User: The target is a multiubiquitin domain-containing protein from Aetokthonos hydrillicola, possibly a single domain of it.

Target sequence: MINRELPTDKADNFTEAIREEILDEIADLEEYARQGKQPPLCRGYRIRINGERYVVHTPFPTGREILQIANLNPPENYTLRLKATGQQPRKVELNEKVDLRHPGIEKFKALPRDQQEG

Starting nanobody, numbered sequentially along the chain: EVQLVESGGGLVQPGGSLRLSCAASGSLSSRIPKAWYRQAPGKGRELVAGITTGGRTFYADSVKGRFTISRDNAKNTLYLQMNSLRPEDTAVYYCAFIEIINMNLEADTYWGQGTLVTVSS

Reply: All structures and binding outcomes here come from computational prediction, not measurement.

User: What do S30Y in CDR1 and D108S in CDR3 do to the nanobody?

Reply: The pair is predicted to be neutral, so the starting design remains the current lead. Ser30 only grazes target Lys37, while Asp108 packs against target Ile2 and forms a salt bridge with Arg4. Serine cannot supply that charge, but the mutant's pose is too uncertain to say what replaces these contacts.

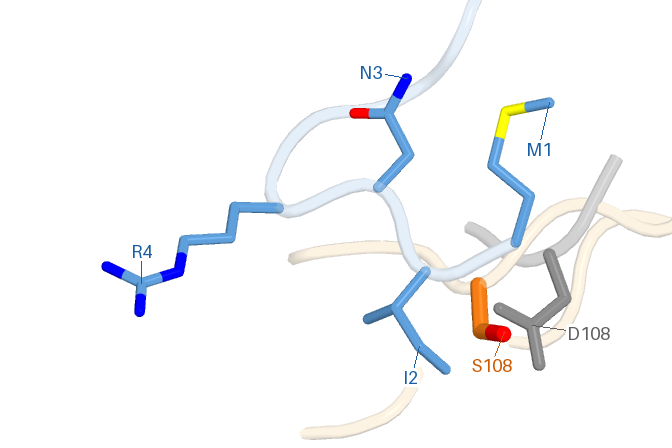
D108S beside target Met1, Ile2, Asn3 and Arg4, with the old side chain gray, the new one orange and target residues blue. In every panel, a dashed line is a polar contact in that particular model; the text counts only contacts that most of the models share.

User: How about I51V in CDR2 with L105A in CDR3?

Reply: Predicted binding is essentially unchanged, and neither is kept. Position 51 only brushes target Phe14 with either side chain, and Ala105 still touches target Arg19 as leucine does. Framework Tyr37 loses its hydrogen bond to the target's Thr8 backbone, at no evident cost.

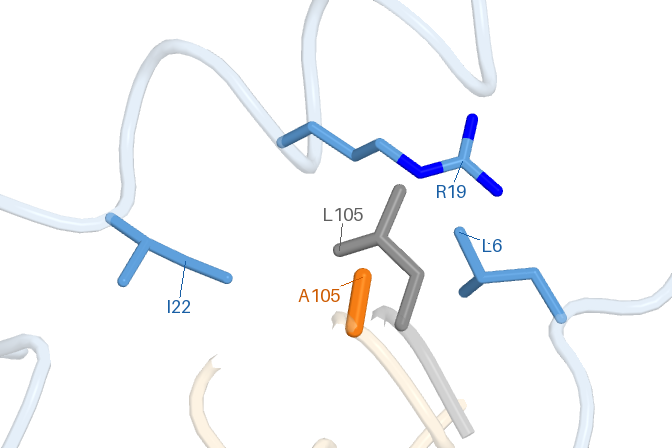
L105A near target Leu6, Arg19 and Ile22, with the old binder overlaid on the new pose.

User: What happens with I101L and M103W, both in CDR3?

Reply: They are predicted to improve binding, and this mutant becomes the current lead. Leu101 keeps isoleucine's packing on target Arg4 and adds a backbone hydrogen bond to Thr58. Met103 lies against target Ile22 and Leu41, whereas Trp103 spans Ile22, Asp24 and Arg43. A broad aromatic ring plausibly suits this mix of hydrophobic and charged side chains, though either mutation could be responsible. Binder Ala107 also gains a backbone hydrogen bond with target Glu5.

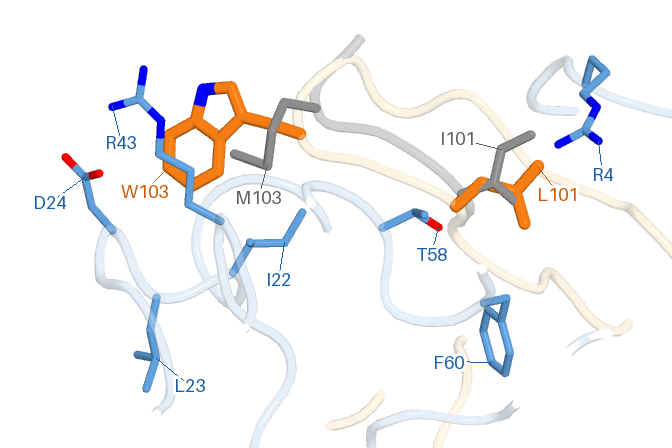
M103W and I101L among target Arg4, Ile22, Asp24, Arg43 and Thr58, with the old binder overlaid on the new pose.

User: And L105A alone?

Reply: It is predicted to be neutral and is not adopted. Alanine again preserves the contact with target Arg19, suggesting that the outer part of the leucine contributes little.

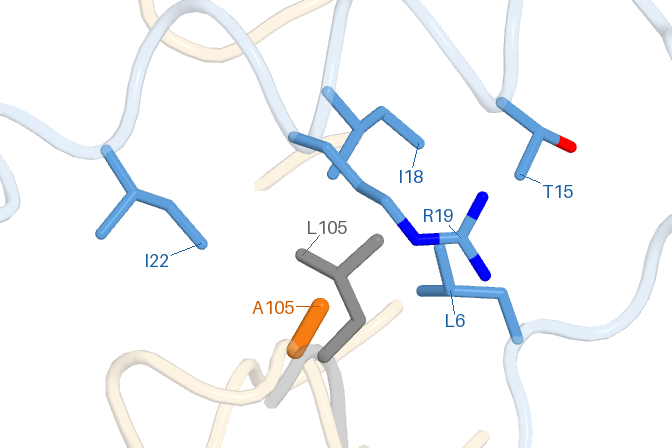
L105A beside target Leu6, Ile18, Arg19 and Ile22.

User: What about R56L in CDR2 with N104L and L105M in CDR3?

Reply: No real change in binding is predicted, so the current lead stands. Arg56 packs on target Ala17 and pairs with Glu20, while Leu56 only skims Glu21. Position 104 has no consistent partner either way. Met105 extends beyond target Arg19 to Leu6 and Ile18, but binder Ala107 loses its backbone hydrogen bond with target Arg4. These gains and losses may cancel, or each may matter little.

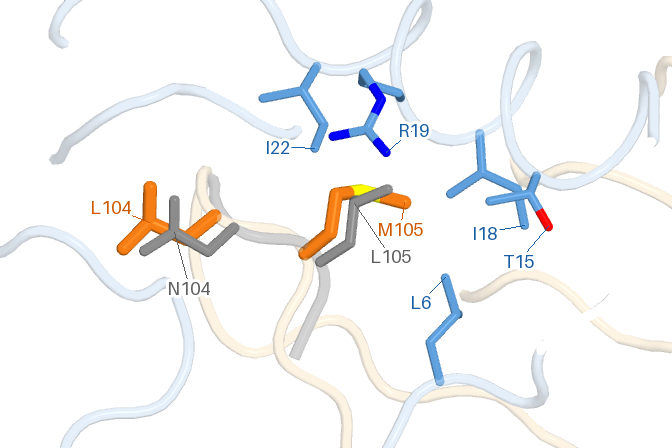
L105M and N104L with target Leu6, Ile18, Arg19 and Ile22.

User: How do A107S and D108K in CDR3 fare?

Reply: This pair is predicted to be deleterious and is dropped. In the current lead, Ala107 makes backbone hydrogen bonds with target Arg4 and Glu5 and packs on Leu6, while Asp108 forms a salt bridge with target Lys97. Lysine at 108 could repel that partner. However, the mutant has no reliable pose, and the serine may contribute too.

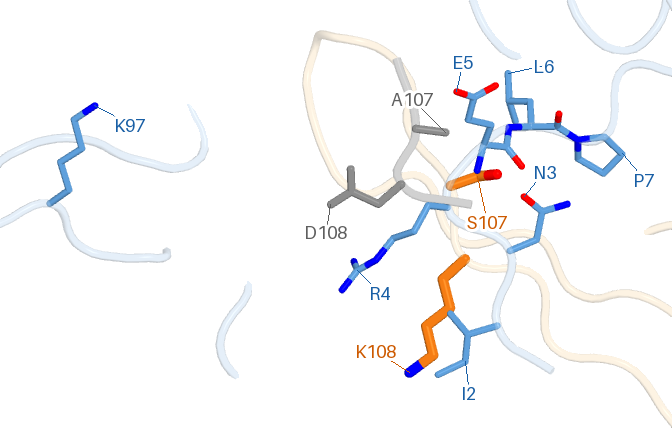
A107S and D108K near target Arg4, Glu5, Leu6 and Lys97.

User: What does F58N in CDR2 do?

Reply: It is predicted to be beneficial and joins the current lead. Asparagine packs against target Asn13 and Phe14 just as phenylalanine does, so the ring appears unnecessary. Binder Thr52 gains contact with target Ile18, while Ile100 loses target Leu41 and Thr109 loses a hydrogen bond to the target's Glu5 backbone. The smaller, polar residue may let CDR2 settle better on the helix, but the contacts give no clear explanation.

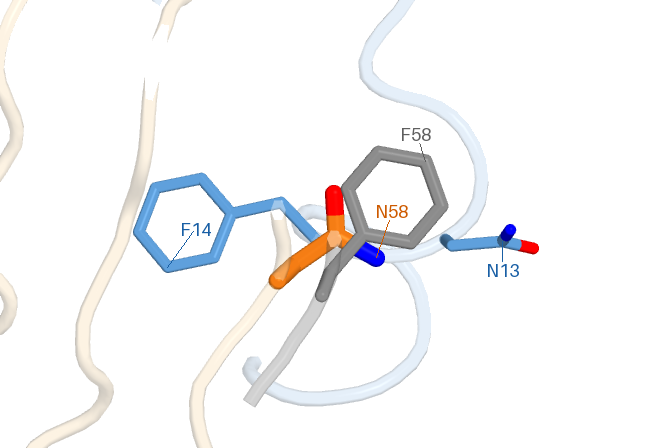
F58N against target Asn13 and Phe14.

User: And S29G in CDR1 with T109F in CDR3?

Reply: Their predicted effect is neutral, and they are set aside. Glycine gives up Ser29's packing on target Phe60 and its hydrogen bond to Asp99. Phe109 rests on target Pro7 as threonine does, while binder Tyr37, Ile98 and Trp111 all lose their contacts with that proline.

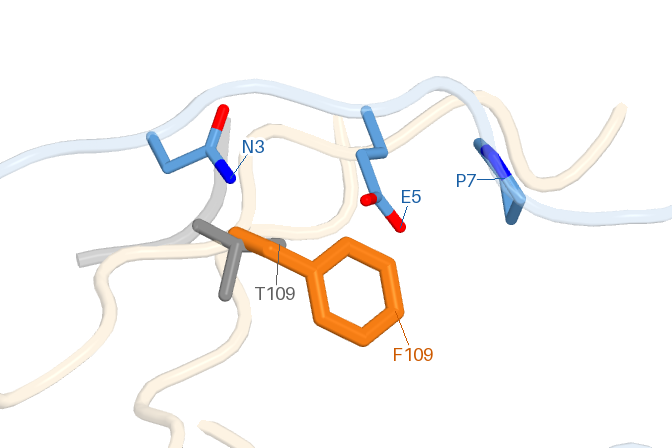
T109F beside target Asn3, Glu5 and Pro7.

User: What if T109F comes with L28I and R31Q in CDR1?

Reply: This combination is predicted to improve binding, and all three enter the current lead. Position 28 has no stable target contact before or after. Arg31 packs and hydrogen-bonds with target Gln38 and makes a backbone hydrogen bond to Arg101, whereas Gln31 only grazes Arg101. Phe109 covers target Leu6 as well as Pro7, a reasonable setting for a hydrophobic ring. Binder Tyr110 gains a hydrogen bond to target Lys97, and Trp111 leaves Pro7. No single mutation can be credited, especially as T109F also appears in a neutral mutant.

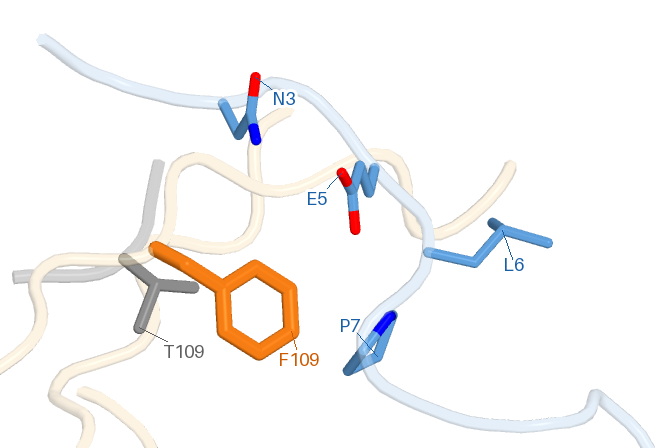
T109F with target Asn3, Glu5, Leu6 and Pro7.

User: What about T53I and G55A in CDR2, plus N102S in CDR3?

Reply: Binding is predicted to improve, and the current lead takes on all three. Ile53 retains threonine's backbone hydrogen bond to target Glu21 and adds packing on Leu41, a natural partner for a hydrophobic side chain. Ala55 loses glycine's faint contact with Glu21, and position 102 stays at the fringe of target His57. Target Phe60 gains binder Leu101 as a partner but loses Ser29 and Ile32. The Leu41 contact is a plausible source of the gain, though this mutant does not isolate it.

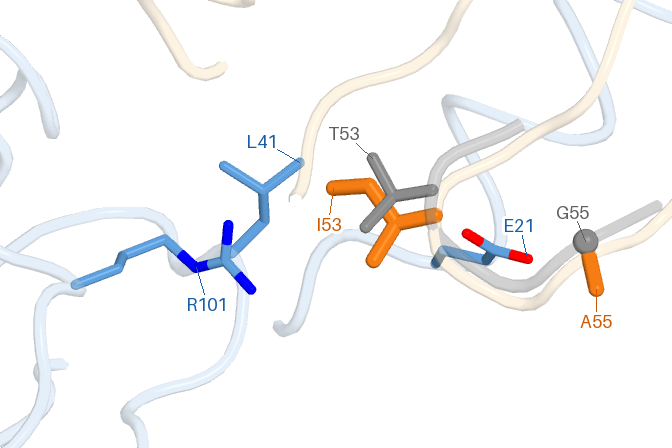
T53I and G55A near target Glu21, Leu41 and Arg101.

User: How does a mutant with I53S, R56H and S102N compare?

Reply: It is predicted to impair binding and is not kept. Ser53 holds the backbone hydrogen bond to target Glu21 but no longer packs on Leu41. His56 loses arginine's contact with target Ala17 and its salt bridge to Glu20, and Asn102 remains marginal at target His57. New packing of binder Ser29 on target Phe60, and of Asp108 on target Arg4, apparently fails to compensate.

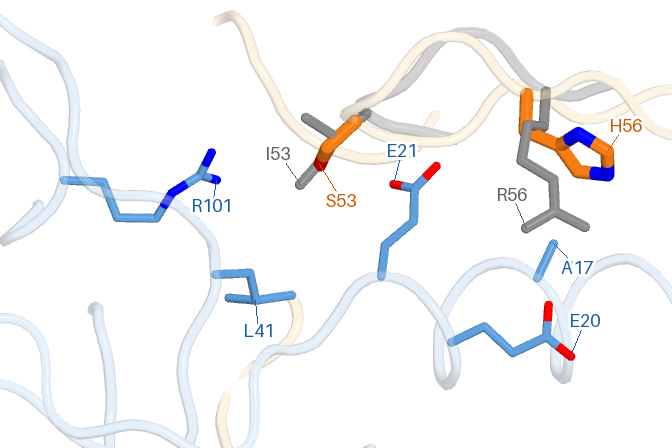
I53S and R56H with target Ala17, Glu20, Glu21 and Leu41.

User: And R56H with S29G and A55G?

Reply: These are predicted to be neutral, leaving the current lead in place. Gly29 loses the hydrogen bond to target Asp99, while Gly55 and His56 only brush target Glu21. The salt bridge with target Glu20 disappears again, so both it and the Asp99 bond look dispensable.

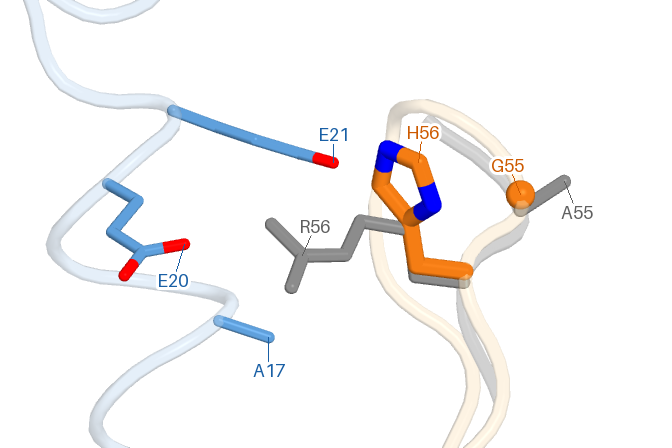
R56H and A55G beside target Ala17, Glu20 and Glu21.

User: What about S29G paired with I53S?

Reply: The prediction is deleterious, so neither carries forward. Gly29 sits only loosely near target Phe60 and Asp99. Ser53 loses both the Glu21 hydrogen bond and firm packing on Leu41, and binder Leu101 slips off target Arg4. Since S29G is tolerated in other mutants, I53S is the likelier cause.

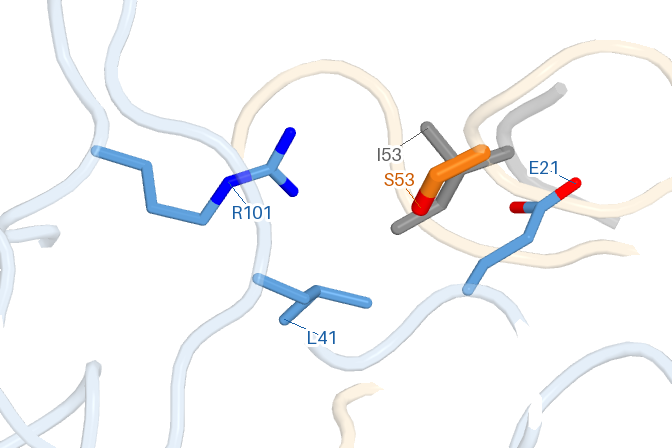
I53S near target Glu21, Leu41 and Arg101.

User: And I53S, A55G and R56H together?

Reply: Together they are predicted to impair binding and are discarded. Ser53 trades isoleucine's contacts with target Glu21 and Leu41 for a hydrogen bond to Arg101. Gly55 and His56 touch the target helix only lightly, and binder Ser29 regains target Phe60. A55G and R56H both occur in a neutral mutant, which again points to position 53.

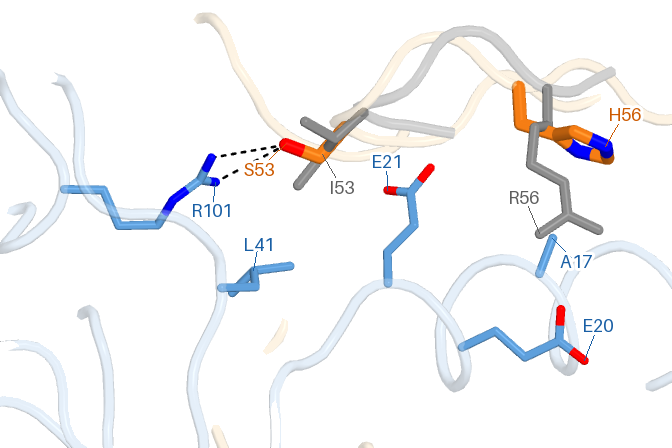
I53S and R56H among target Ala17, Glu20, Glu21, Leu41 and Arg101.

User: What does G50L in CDR2 do?

Reply: It is predicted to be strongly deleterious and is rejected. Gly50 scarcely touches target Phe14, whereas leucine packs on Phe14 and Ile18. Yet binder Ala35 and Thr52 both lose Phe14, and Ser29 loses its bond to target Asp99, although Arg56 gains packing on target Glu21. Glycine probably leaves room for Phe14 to nestle against the binder, and filling that space displaces better contacts.

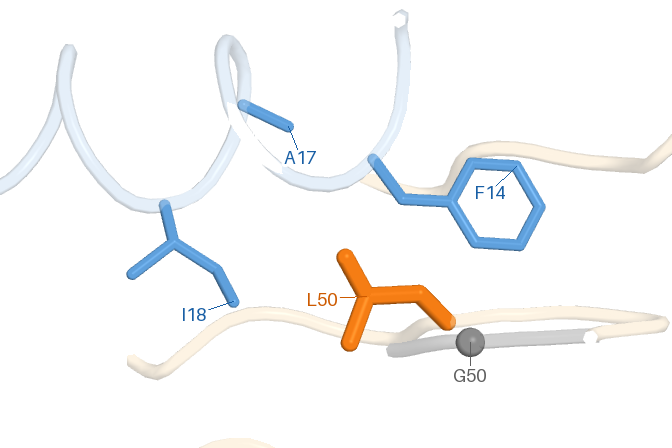
G50L against target Phe14, Ala17 and Ile18.

User: How about combining S29G, I53S and R56H?

Reply: Weaker binding is predicted, so the current lead is retained. Ser53 again bonds to target Arg101 in place of Glu21 and Leu41, while Gly29 and His56 keep only faint contacts. Binder Ser30 picks up hydrogen bonds to target Asp99, but Leu101 loses target Arg4 and Ala107 loses its backbone bond with target Glu5. Compared with the neutral S29G, A55G, R56H mutant, this suggests that new polar contacts cannot replace Ile53.

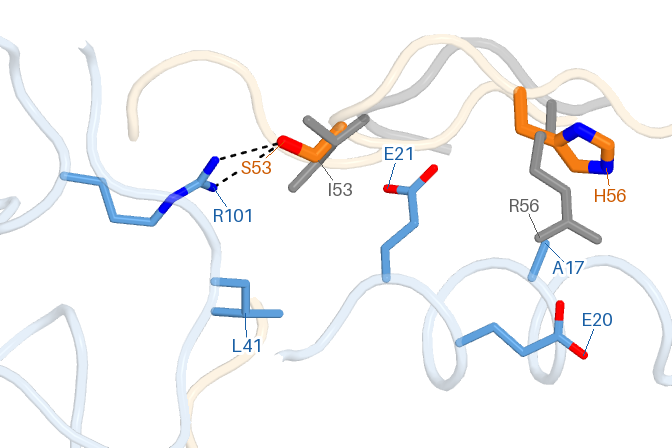
I53S and R56H with target Ala17, Glu20, Glu21, Leu41 and Arg101.

User: What happens with G50A and T52S in CDR2?

Reply: They are predicted to impair binding severely and are not adopted. Thr52 in the current lead packs on target Phe14, Ala17, Ile18 and Glu21, and hydrogen-bonds to Glu21. Serine removes its methyl group, while alanine adds one beside Phe14. Either could upset a close fit, but no trustworthy pose emerges to show how.

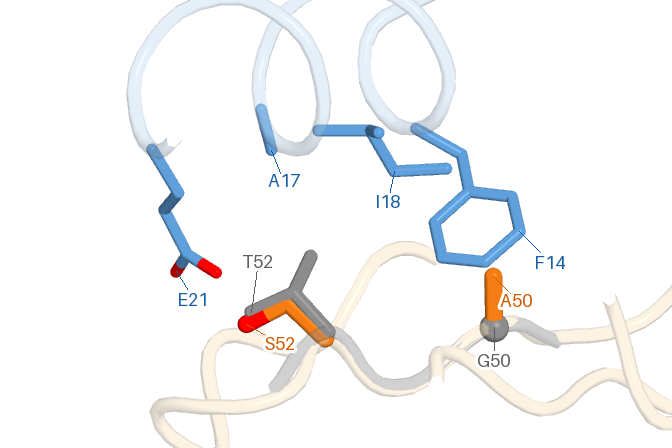
T52S and G50A near target Phe14, Ala17, Ile18 and Glu21, with the mutant overlaid on the earlier design's pose.

User: And T52S with I53V, plus I98V in CDR3?

Reply: A large loss of binding is predicted, and the current lead stays. Each mutation removes one carbon. Ser52 and Val53 keep their hydrogen bonds to target Glu21, but Ser52 loses threonine's packing along the helix and Val53 falls short of Leu41. Val98 leaves target Phe14 and only grazes Leu6, although binder Pro33 gains Phe14. Hydrogen bonds alone seem insufficient here, though the three effects cannot be separated.

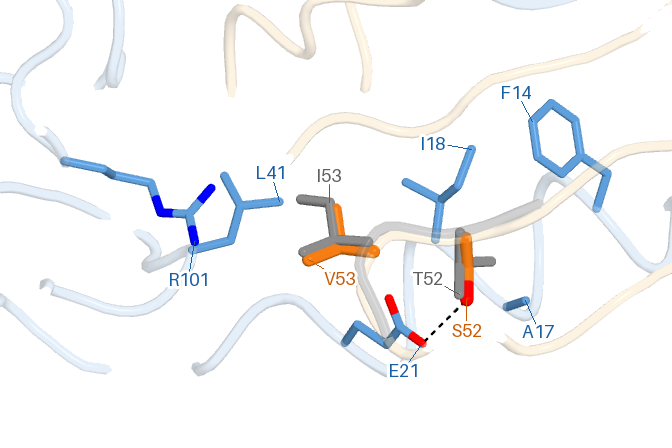
T52S and I53V with target Phe14, Ala17, Ile18, Glu21 and Leu41.

User: What about W103E in CDR3?

Reply: This mutation is predicted to be highly deleterious and is left out. Trp103 packs on target Ile22, Asp24 and Arg43 and makes a backbone hydrogen bond to Arg19. Glu103 keeps none of this, merely brushing target Arg101. The pose shifts: binder Ser29, Gln31 and Ile53 lose their partners, while Pro33, Ile98 and Ile100 find new packing on target Phe14, Ile18 and Ile22, respectively. Tryptophan likely anchors the loop where a smaller side chain, carrying the same charge as target Asp24, cannot.

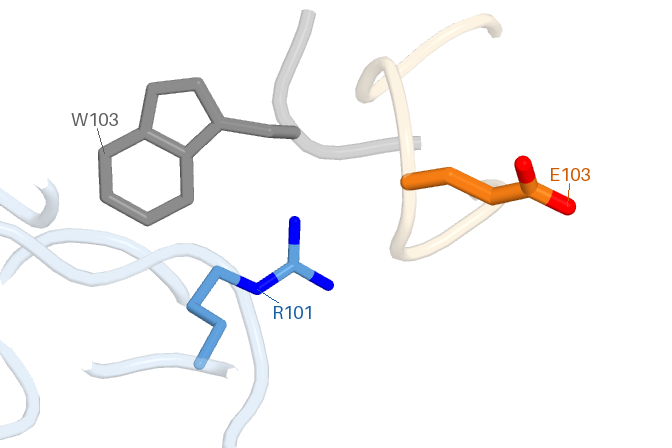
W103E and target Arg101, with the old binder overlaid on the new pose.

User: Which design is best overall?

Reply: The current lead, carrying L28I, R31Q, T53I, G55A, F58N, I101L, N102S, M103W and T109F. It is predicted to bind far better than the starting nanobody, with a confidently modelled interface.

Its sequence: EVQLVESGGGLVQPGGSLRLSCAASGSISSQIPKAWYRQAPGKGRELVAGITIGARTNYADSVKGRFTISRDNAKNTLYLQMNSLRPEDTAVYYCAFIEILSWNLEADFYWGQGTLVTVSS

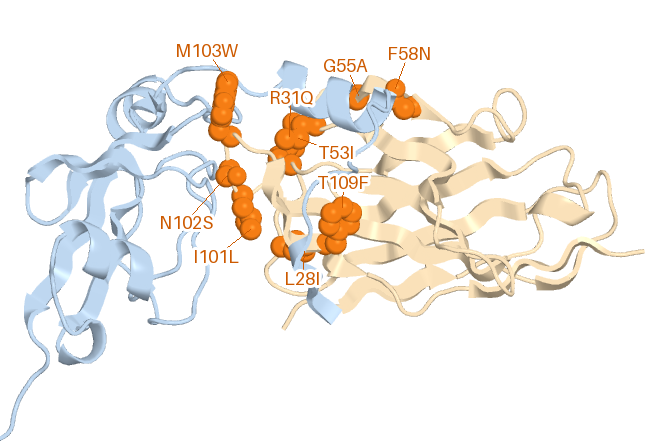
The whole final complex, with the target pale blue, the binder pale orange and side chains that differ from the start as orange spheres.

User: What does this target want from a binder?

Reply: The predictions favor close hydrophobic packing along the target helix from Phe14 to Glu21 and the loops beside it. On the binder, that means glycine at 50 to leave room for target Phe14, isoleucine at 53 to reach target Leu41, and tryptophan at 103 across target Ile22, Asp24 and Arg43. Thr52 and Ile98 also look worth keeping, though the evidence comes from combined mutations. Asparagine is preferred to phenylalanine at 58.

Binder residues 107 to 111 run along the target's N-terminal strand through backbone hydrogen bonds, with Asp108 pairing with target Arg4 and Lys97. Binder positions 29, 55, 56 and 105 appear more forgiving.

The predictions argue against bulk at 50, serine at 53, glutamate at 103, trimming 52, 53 and 98 together, and combining Ser107 with Lys108.